# Side-chain edits in an antibody Fv designed against a TusA family sulfurtransferase

The surface covered by this antibody Fv lay on a TusA family sulfurtransferase from Gammaproteobacteria. It comprised a cysteine- and proline-bearing loop, neighboring helices with both hydrophobic and charged side chains, and a small area of strand. All structures and binding outcomes described here were computed, and none was tested experimentally.

Target sequence: MVAHTKRDDAVFLDATGLRCPMPLLKAKKALNEIEPGTRLRVVATDPGSVRDFAVFSEQSGHALLESAEQDGRYTYLLEKRARQRA

Starting design: VH: QVQLVQSGAEVKKPGASVKVSCKASGYTFDDSHMHWVRQAPGQGLEWMGYILPALGLTKYAQNFQDRVTMTRDTSISTAYMELSRLRSDDTAVYYCARESNENKGSDPLDYWGQGTTVTVSS VL: DIVMSQSPSSLSASVGDRVTITCKSSQSLYESLNGKNYLAWYQQKPGKSPKLLIYWASTLESGVPDRFSGSGSGTDFTLTISSLQPEDFATYYCQQGYSNWTFGQGTKLEIK

Backbone model:
Amino acid sequence: MVAHTKRDDAVFLDATGLRCPMPLLKAKKALNEIEPGTRLRVVATDPGSVRDFAVFSEQSGHALLESAEQDGRYTYLLEKRARQRA
Amino acid sequence: QVQLVQSGAEVKKPGASVKVSCKASGYTFDDSHMHWVRQAPGQGLEWMGYILPALGLTKYAQNFQDRVTMTRDTSISTAYMELSRLRSDDTAVYYCARESNENKGSDPLDYWGQGTTVTVSS
Amino acid sequence: DIVMSQSPSSLSASVGDRVTITCKSSQSLYESLNGKNYLAWYQQKPGKSPKLLIYWASTLESGVPDRFSGSGSGTDFTLTISSLQPEDFATYYCQQGYSNWTFGQGTKLEIK
Repeated sequence: MVAHTKRDDAVFLDATGLRCPMPLLKAKKALNEIEPGTRLRVVATDPGSVRDFAVFSEQSGHALLESAEQDGRYTYLLEKRARQRA
Repeated sequence: QVQLVQSGAEVKKPGASVKVSCKASGYTFDDSHMHWVRQAPGQGLEWMGYILPALGLTKYAQNFQDRVTMTRDTSISTAYMELSRLRSDDTAVYYCARESNENKGSDPLDYWGQGTTVTVSS
Repeated sequence: DIVMSQSPSSLSASVGDRVTITCKSSQSLYESLNGKNYLAWYQQKPGKSPKLLIYWASTLESGVPDRFSGSGSGTDFTLTISSLQPEDFATYYCQQGYSNWTFGQGTKLEIK
């Protein structure tokens, strides 16, 4: 599933229809499977995911590049953190 | 049906630590944020932080960030709050409170534990 | 952090009175992404845990009597008790959930 490492080739995760905590659990799993600098785009329908992705980004160091809502769909663009920790 | 049962009262010396437990029942513990709120004698409510048990994801109030640790054991549906380097103004009742997961978004604290009195005296 | 200011800090009223408690936040609590104001009201009786009354500024929690109502948006919010009952003697707190969580200082309601 991690065939792409460029910004234009973000890995996609469909987390629509899932409730807290499932969108974030799936995003964490996906981020563990990609290389640093690779981007993950997540779409969700749970409004609670907005706060959870913001807090997750802060705590994990993965950058939250986009967080947007349109028509009940919440879209996140995360970038896997660089290898800076031992 | 939803019930939060906290550990018993504690008396501590300044400089010590305290760990309060909150055992949840009647709902899916993993899926709802658990908050900790304290209340000093005769004072109002002060938010300390929360944990999302499924991931152990925590957010701490700025005033407590250097001294508080929130953890959980999902196998026994129990949340913990540990406060270190206690001082006399940490004397308070400490509550756990569940954030509702029914309405989605930033939801209210719909169920509260009975409170745990922590007294810090020299 | 968002500062929550309640008014008044205490009041006395008679059974049957209409009571109004106000709460002001230092920043807007309106979340445009879902159209909700992240403001809740709690009741606390002496020696007891707080009890949720109202969330999202105006939504009544299940099992709460309909004499309780909430209104307001943005920075200005009001809790109203339409006909005060003896069991409404308590302290009332507003709370914002927009950025972290903070509570107002409380309003003590005494019944004459």

Numbering is sequential along each chain. Binder residues are marked VH or VL, and residues without a chain label belong to the target. Each trial was made on, and compared with, the best design so far, called the baseline.

## Trial 1: VH S32Y

VH S32Y gave a predicted improvement in affinity over the starting design. Neither serine nor tyrosine at this CDR-H1 position kept a steady contact with the target, so the contacts did not explain the gain. The ring may have supported the loop from within the antibody. The edit was carried forward.

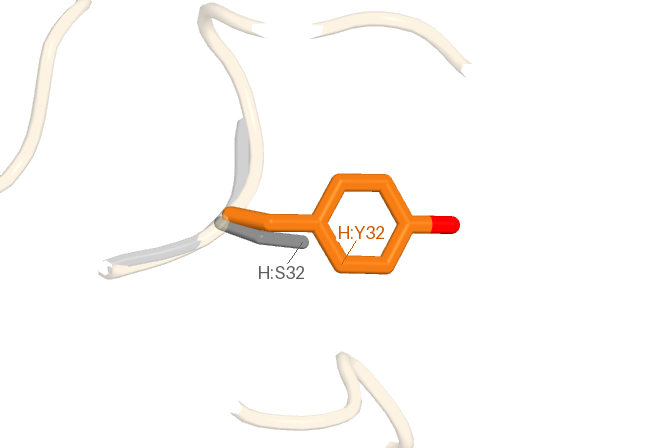
VH S32Y is shown with the old side chain in gray and the new one in orange, with no target residue (blue in the close-ups) near enough to be drawn. Only one of the repeated predictions is pictured each time, with dashes for its possible hydrogen bonds; some don't hold up in repeat predictions, and the text doesn't count them.

## Trial 2: VH H33Y

With VH H33Y, the binder was predicted to be far looser than the baseline. The CDR-H1 histidine had hydrogen-bonded to Arg51 and Asp52 while resting against Arg51. The variant could not be placed reliably on the target. Tyrosine was probably too long to reproduce the polar contacts of the compact imidazole ring.

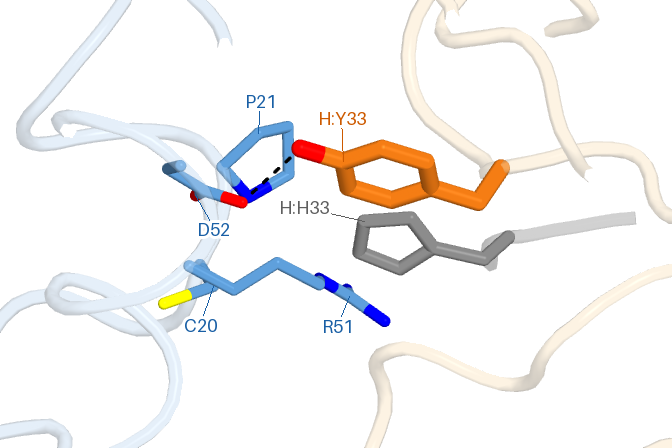
VH H33Y is shown with target Cys20, Pro21, Arg51 and Asp52.

## Trial 3: VH Y50I + VH L55Y + VH E99R

The binder was changed by VH Y50I + VH L55Y + VH E99R, and a large impairment of modeled binding followed. VH Tyr50 had lain against Arg51, VH Leu55 had met Leu24 and Leu25, and VH Glu99 had formed a salt bridge with Arg51. No dependable complex emerged. Replacing the acid with a positive charge plausibly repelled Arg51, although that edit was not isolated.

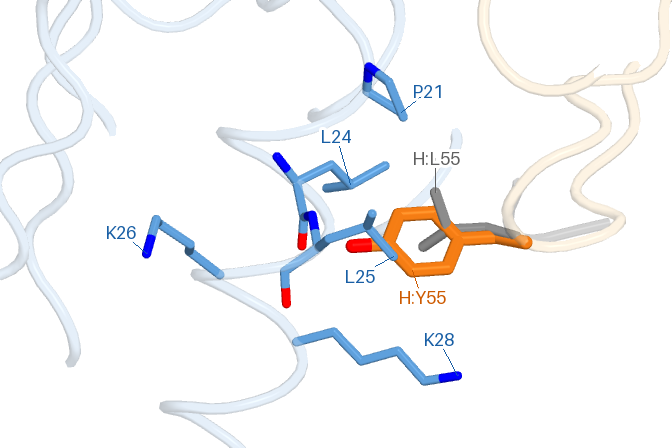
VH L55Y is overlaid on the earlier design's pose near target Leu24, Leu25 and Lys28.

## Trial 4: VH D31N + VL L33S + VL N34V

All told, the VH D31N + VL L33S + VL N34V variant was predicted to bind far more strongly. VH Asn31 kept the aspartate's contact with Pro21 without its charge. In CDR-L1, VL Ser33 stayed against Glu69 and added a hydrogen bond to Tyr74. VL Val34 reached Pro47, whereas the asparagine had lacked a steady partner.

A hydroxyl beside polar groups and uncharged side chains beside prolines were all reasonable matches, but their contributions could not be separated. All three edits joined VH S32Y in the baseline.

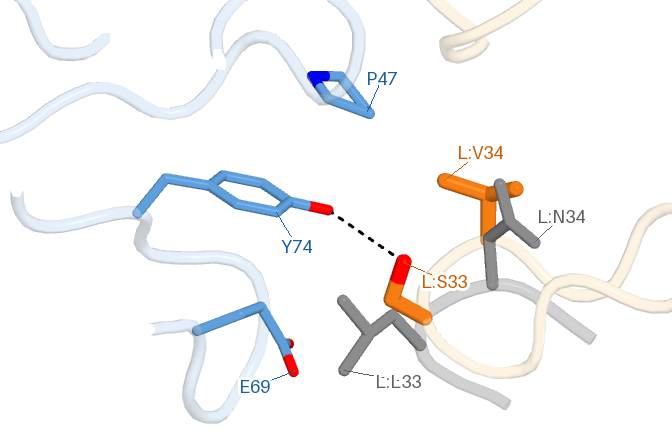
VL L33S + VL N34V is shown with target Pro47, Glu69 and Tyr74.

## Trial 5: VH L52Y + VH A54L + VH N103Y

VH L52Y + VH A54L + VH N103Y greatly weakened predicted binding. The original residues had touched Cys20, Pro21 and Arg19, respectively, all in one target loop. The variant's placement was uncertain. Enlarging all three side chains may have left that loop too little room.

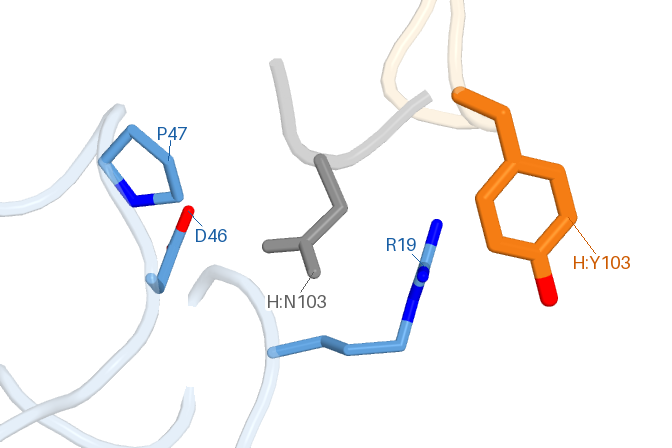
VH N103Y is overlaid on the earlier design's pose near target Arg19, Asp46 and Pro47.

## Trial 6: VH A54I + VH E99D + VL W101Q

VH A54I + VH E99D + VL W101Q brought a steep decline in computed affinity. VH Ala54 had contacted Pro21, VH Glu99 had paired with Arg51, and VL Trp101 in CDR-L3 had grazed the same arginine. No reliable binding mode was found. Aspartate kept the charge but may have lacked the reach for the salt bridge, and either other edit could also have contributed.

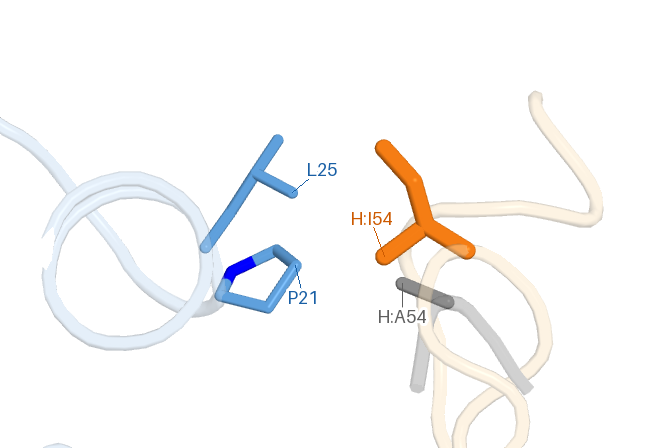
VH A54I is shown with target Pro21 and Leu25.

## Trial 7: VH Y50M + VH L55Y + VH G56R

With VH Y50M + VH L55Y + VH G56R, the binder was expected to be much looser than the baseline. In CDR-H2, VH Tyr50 had met Arg51, VH Leu55 had covered Leu24, Leu25 and Lys28, and the VH Gly56 backbone had hydrogen-bonded to Gln59. The new contacts could not be assigned with confidence. Added bulk or the loss of glycine's backbone freedom may have distorted the loop.

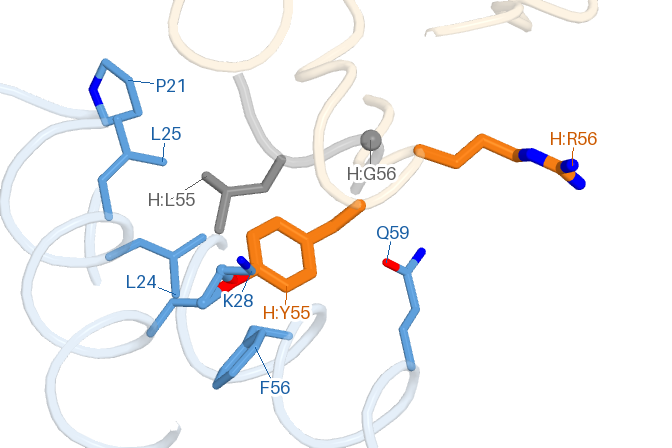
VH L55Y + VH G56R is shown with target Leu24, Leu25, Lys28, Phe56 and Gln59.

## Trial 8: VH G105V

The edit VH G105V was followed by a severe impairment of predicted binding. This CDR-H3 glycine had only brushed Pro47, Gly48 and Arg51. Valine settled against Pro47, while the Arg19 contact passed from VH Asn103 to VH Lys104. The exchange suggested that accommodating a side chain here rearranged the loop unfavorably.

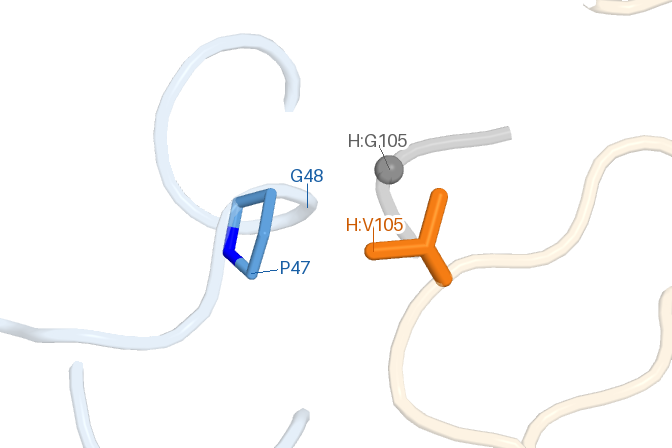
VH G105V is shown with target Pro47 and Gly48.

## Trial 9: VH Y50F

Overall, the VH Y50F variant was modeled as binding more weakly. Phenylalanine lay against Arg51 as tyrosine had, so the contacts did not account for the loss. The missing hydroxyl may have suited the polar surroundings of the arginine.

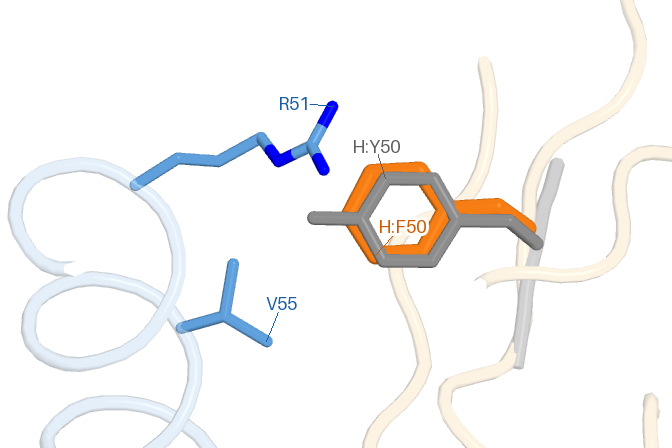
VH Y50F is shown with target Arg51 and Val55.

## Trial 10: VH A54Y

VH A54Y sharply weakened computed binding. Tyrosine kept the alanine's contact with Pro21 and extended to Leu25. However, VH Leu55 lost Leu25 and VH Leu57 lost Asp52. The large ring apparently gained its contact by displacing its CDR-H2 neighbors.

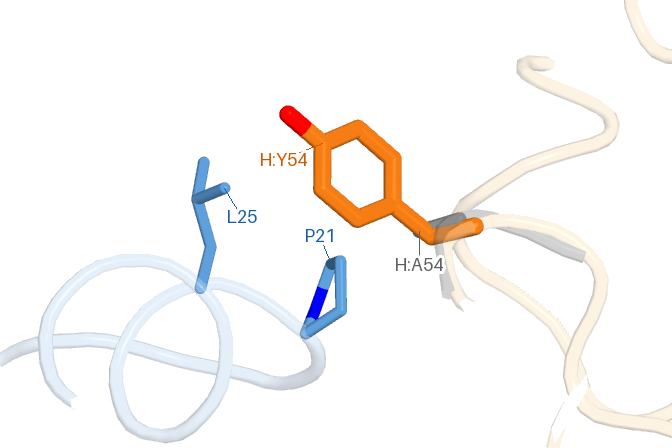
VH A54Y is shown with target Pro21 and Leu25.

## Trial 11: VH N101T + VL S33L + VL V34L

VH N101T + VL S33L + VL V34L produced a large drop in predicted affinity. VH Asn101 had hydrogen-bonded through its backbone to Arg19 and had also bonded to the backbone of Cys20. VL Ser33 had engaged Glu69 and Tyr74, and VL Val34 had touched Pro47. The variant had no trustworthy placement. Leucine could not supply the serine's hydroxyl, and threonine may have fallen short of Cys20, so both chains possibly lost polar anchors.

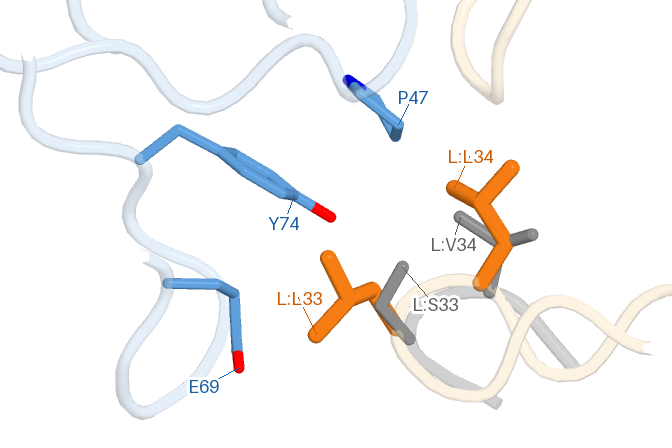
VL S33L + VL V34L is shown with target Pro47, Glu69 and Tyr74.

## Trial 12: VH N31M + VH G105W + VL W101E

With VH N31M + VH G105W + VL W101E, the modeled binder was far looser than the baseline. VH Met31 kept Pro21 and added Met22, and VH Trp105 leaned on Pro47. VL Glu101 lost the tryptophan's marginal contact with Arg51. Elsewhere, VH Leu52 moved from Cys20 to Pro21, VH Ala54 lost Pro21, and VH Leu57 lost Asp52. The local gains seemed to come at the cost of CDR-H2 fit.

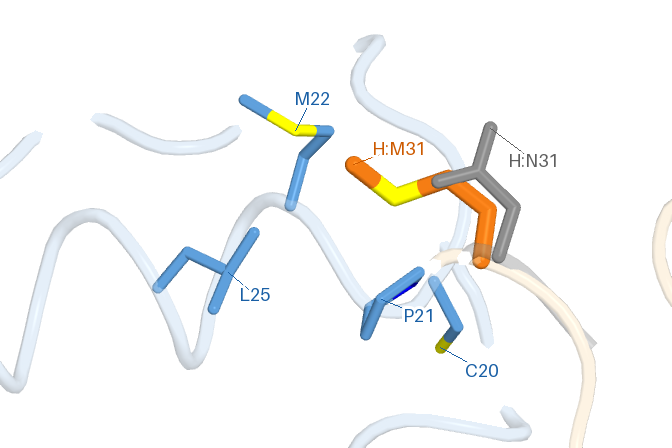
VH N31M is shown with target Cys20, Pro21, Met22 and Leu25.

## Trial 13: VH L57D

The binder was changed by VH L57D, and predicted binding was greatly impaired. The leucine had nestled among Asp52, Val55, Phe56 and Gln59 on a target helix. No convincing complex was obtained. Aspartate probably gave up hydrophobic contact while bringing a like charge close to Asp52.

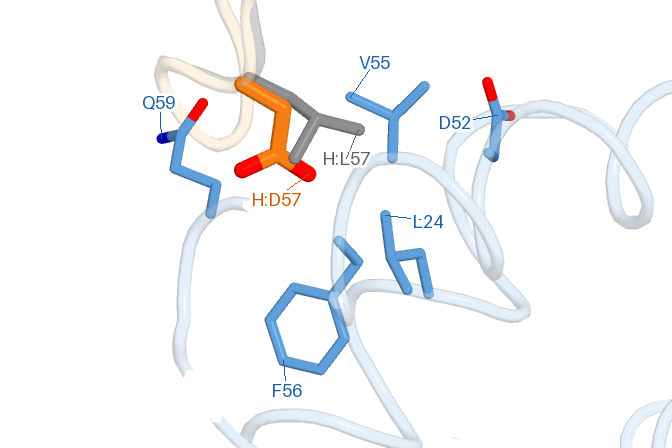
VH L57D is overlaid on the earlier design's pose near target Asp52, Val55, Phe56 and Gln59.

## Trial 14: VH K104N

On balance, the VH K104N variant was predicted to bind much more weakly. The lysine had only skimmed Pro47. Asparagine contacted Asp46, and new backbone hydrogen bonds linked VH Glu102 to Arg19 and VH Gly105 to Asp46. Meanwhile, VH Leu52 shifted from Cys20 to Pro21, VH Ala54 lost Pro21, and VH Gly56 lost its bond to Gln59. Closer engagement by CDR-H3 appeared to unseat CDR-H2.

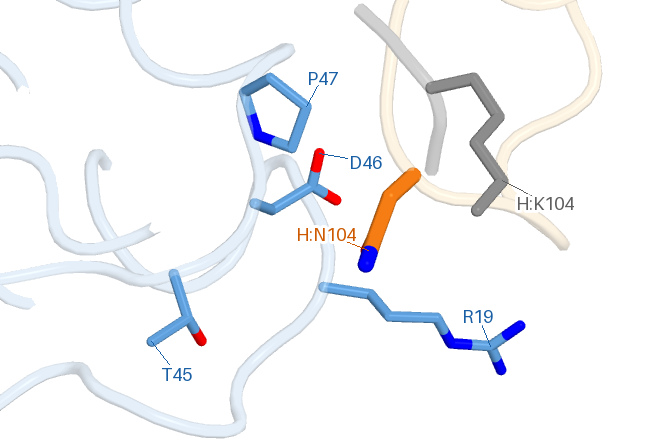
VH K104N is shown with target Arg19, Thr45, Asp46 and Pro47.

## Trial 15: VH N103Y + VH G105P + VL V34I

VH N103Y + VH G105P + VL V34I led to a large decline in expected affinity. VL Ile34 preserved the Pro47 contact, but neither new VH residue held on to the target, so the contact of VH Asn103 with Arg19 disappeared. VH Leu52 again traded Cys20 for Pro21, VH Ala54 lost Pro21, and VH Leu57 lost Asp52. An altered CDR-H3 shape may have shifted the wider interface.

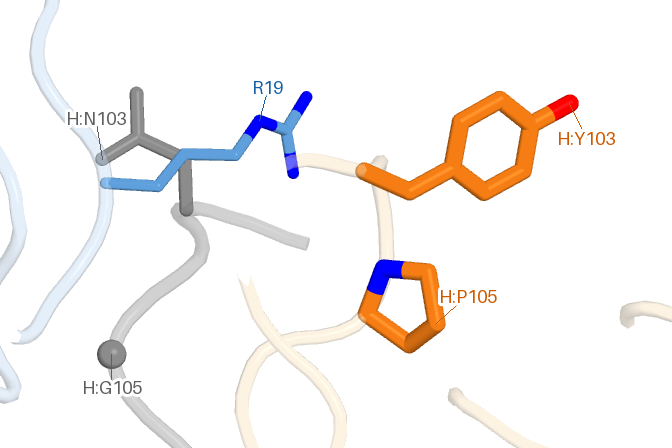
VH N103Y + VH G105P is shown near target Arg19, with the old binder laid onto the new pose.

## Trial 16: VH N103I

With VH N103I, binding was computed to be far looser than in the baseline. The asparagine had rested against Arg19, and the variant could not be positioned with confidence. A branched hydrophobic residue may have suited both the arginine and the CDR-H3 conformation less well than a small polar amide.

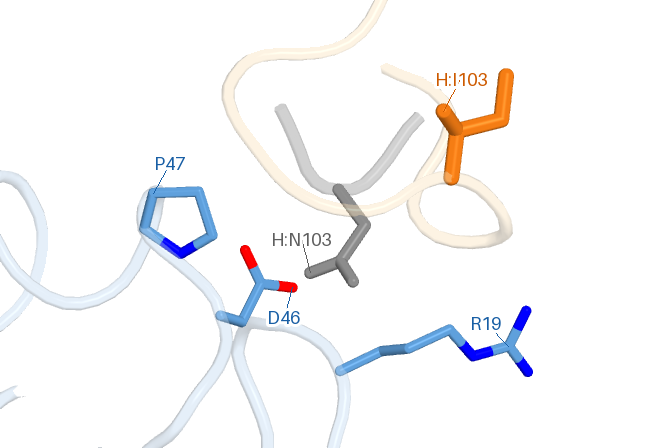
VH N103I is shown with target Arg19, Asp46 and Pro47.

## Trial 17: VH N31F + VH L52Y + VH L57I

VH N31F + VH L52Y + VH L57I greatly weakened modeled binding. VH Asn31 had touched Pro21, VH Leu52 had touched Cys20, and VH Leu57 had met Asp52, Val55, Phe56 and Gln59. The variant's binding mode remained unresolved. Two aromatic rings may have crowded the target loop, and isoleucine's different branching may have fitted the helix poorly.

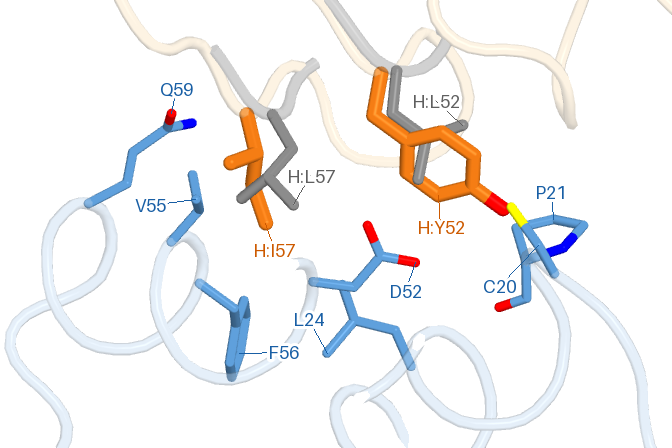
VH L52Y + VH L57I is overlaid on the earlier design's pose near target Cys20, Pro21, Val55 and Phe56.

## The final design and the target's preferences

The best design was that of trial 4, carrying VH D31N + VH S32Y + VL L33S + VL N34V. Its predicted binding was far stronger than that of the starting design.

Final design: VH: QVQLVQSGAEVKKPGASVKVSCKASGYTFDNYHMHWVRQAPGQGLEWMGYILPALGLTKYAQNFQDRVTMTRDTSISTAYMELSRLRSDDTAVYYCARESNENKGSDPLDYWGQGTTVTVSS VL: DIVMSQSPSSLSASVGDRVTITCKSSQSLYESSVGKNYLAWYQQKPGKSPKLLIYWASTLESGVPDRFSGSGSGTDFTLTISSLQPEDFATYYCQQGYSNWTFGQGTKLEIK

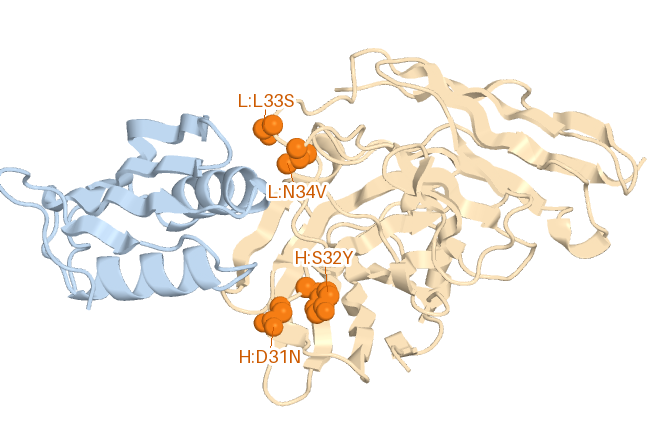
The whole final complex is shown with the target in pale blue, the binder in pale orange, and side chains that differ from the start as orange spheres.

Around target Arg51 and Asp52, the predictions favored histidine at VH 33 for hydrogen bonding, tyrosine over phenylalanine at VH 50, and glutamate at VH 99 for the salt bridge, although that acid was only edited in combinations. On the hydrophobic helical surfaces they favored VH Leu55 and VH Leu57, with VH Gly56 and VH Thr58 hydrogen-bonding to Gln59.

Along the loop from Arg19 to Pro21, the preferred side chains were modest in size: VH Leu52, VH Ala54, and asparagines at VH 31, 101 and 103. In the light chain, the models favored a small hydroxyl at VL 33 near Glu69 and Tyr74 and a compact hydrophobic residue at VL 34 against Pro47, a benefit seen only together with VH Asn31. VH Tyr32, VH Lys104 and VH Gly105 were preferred despite making little or no direct contact.

The predictions argued against placing like charges beside Arg51 or Asp52, adding bulk around Cys20 and Pro21, and replacing the glycine at VH 105. They also disfavored variants that gained local contacts while disturbing the fit of CDR-H2.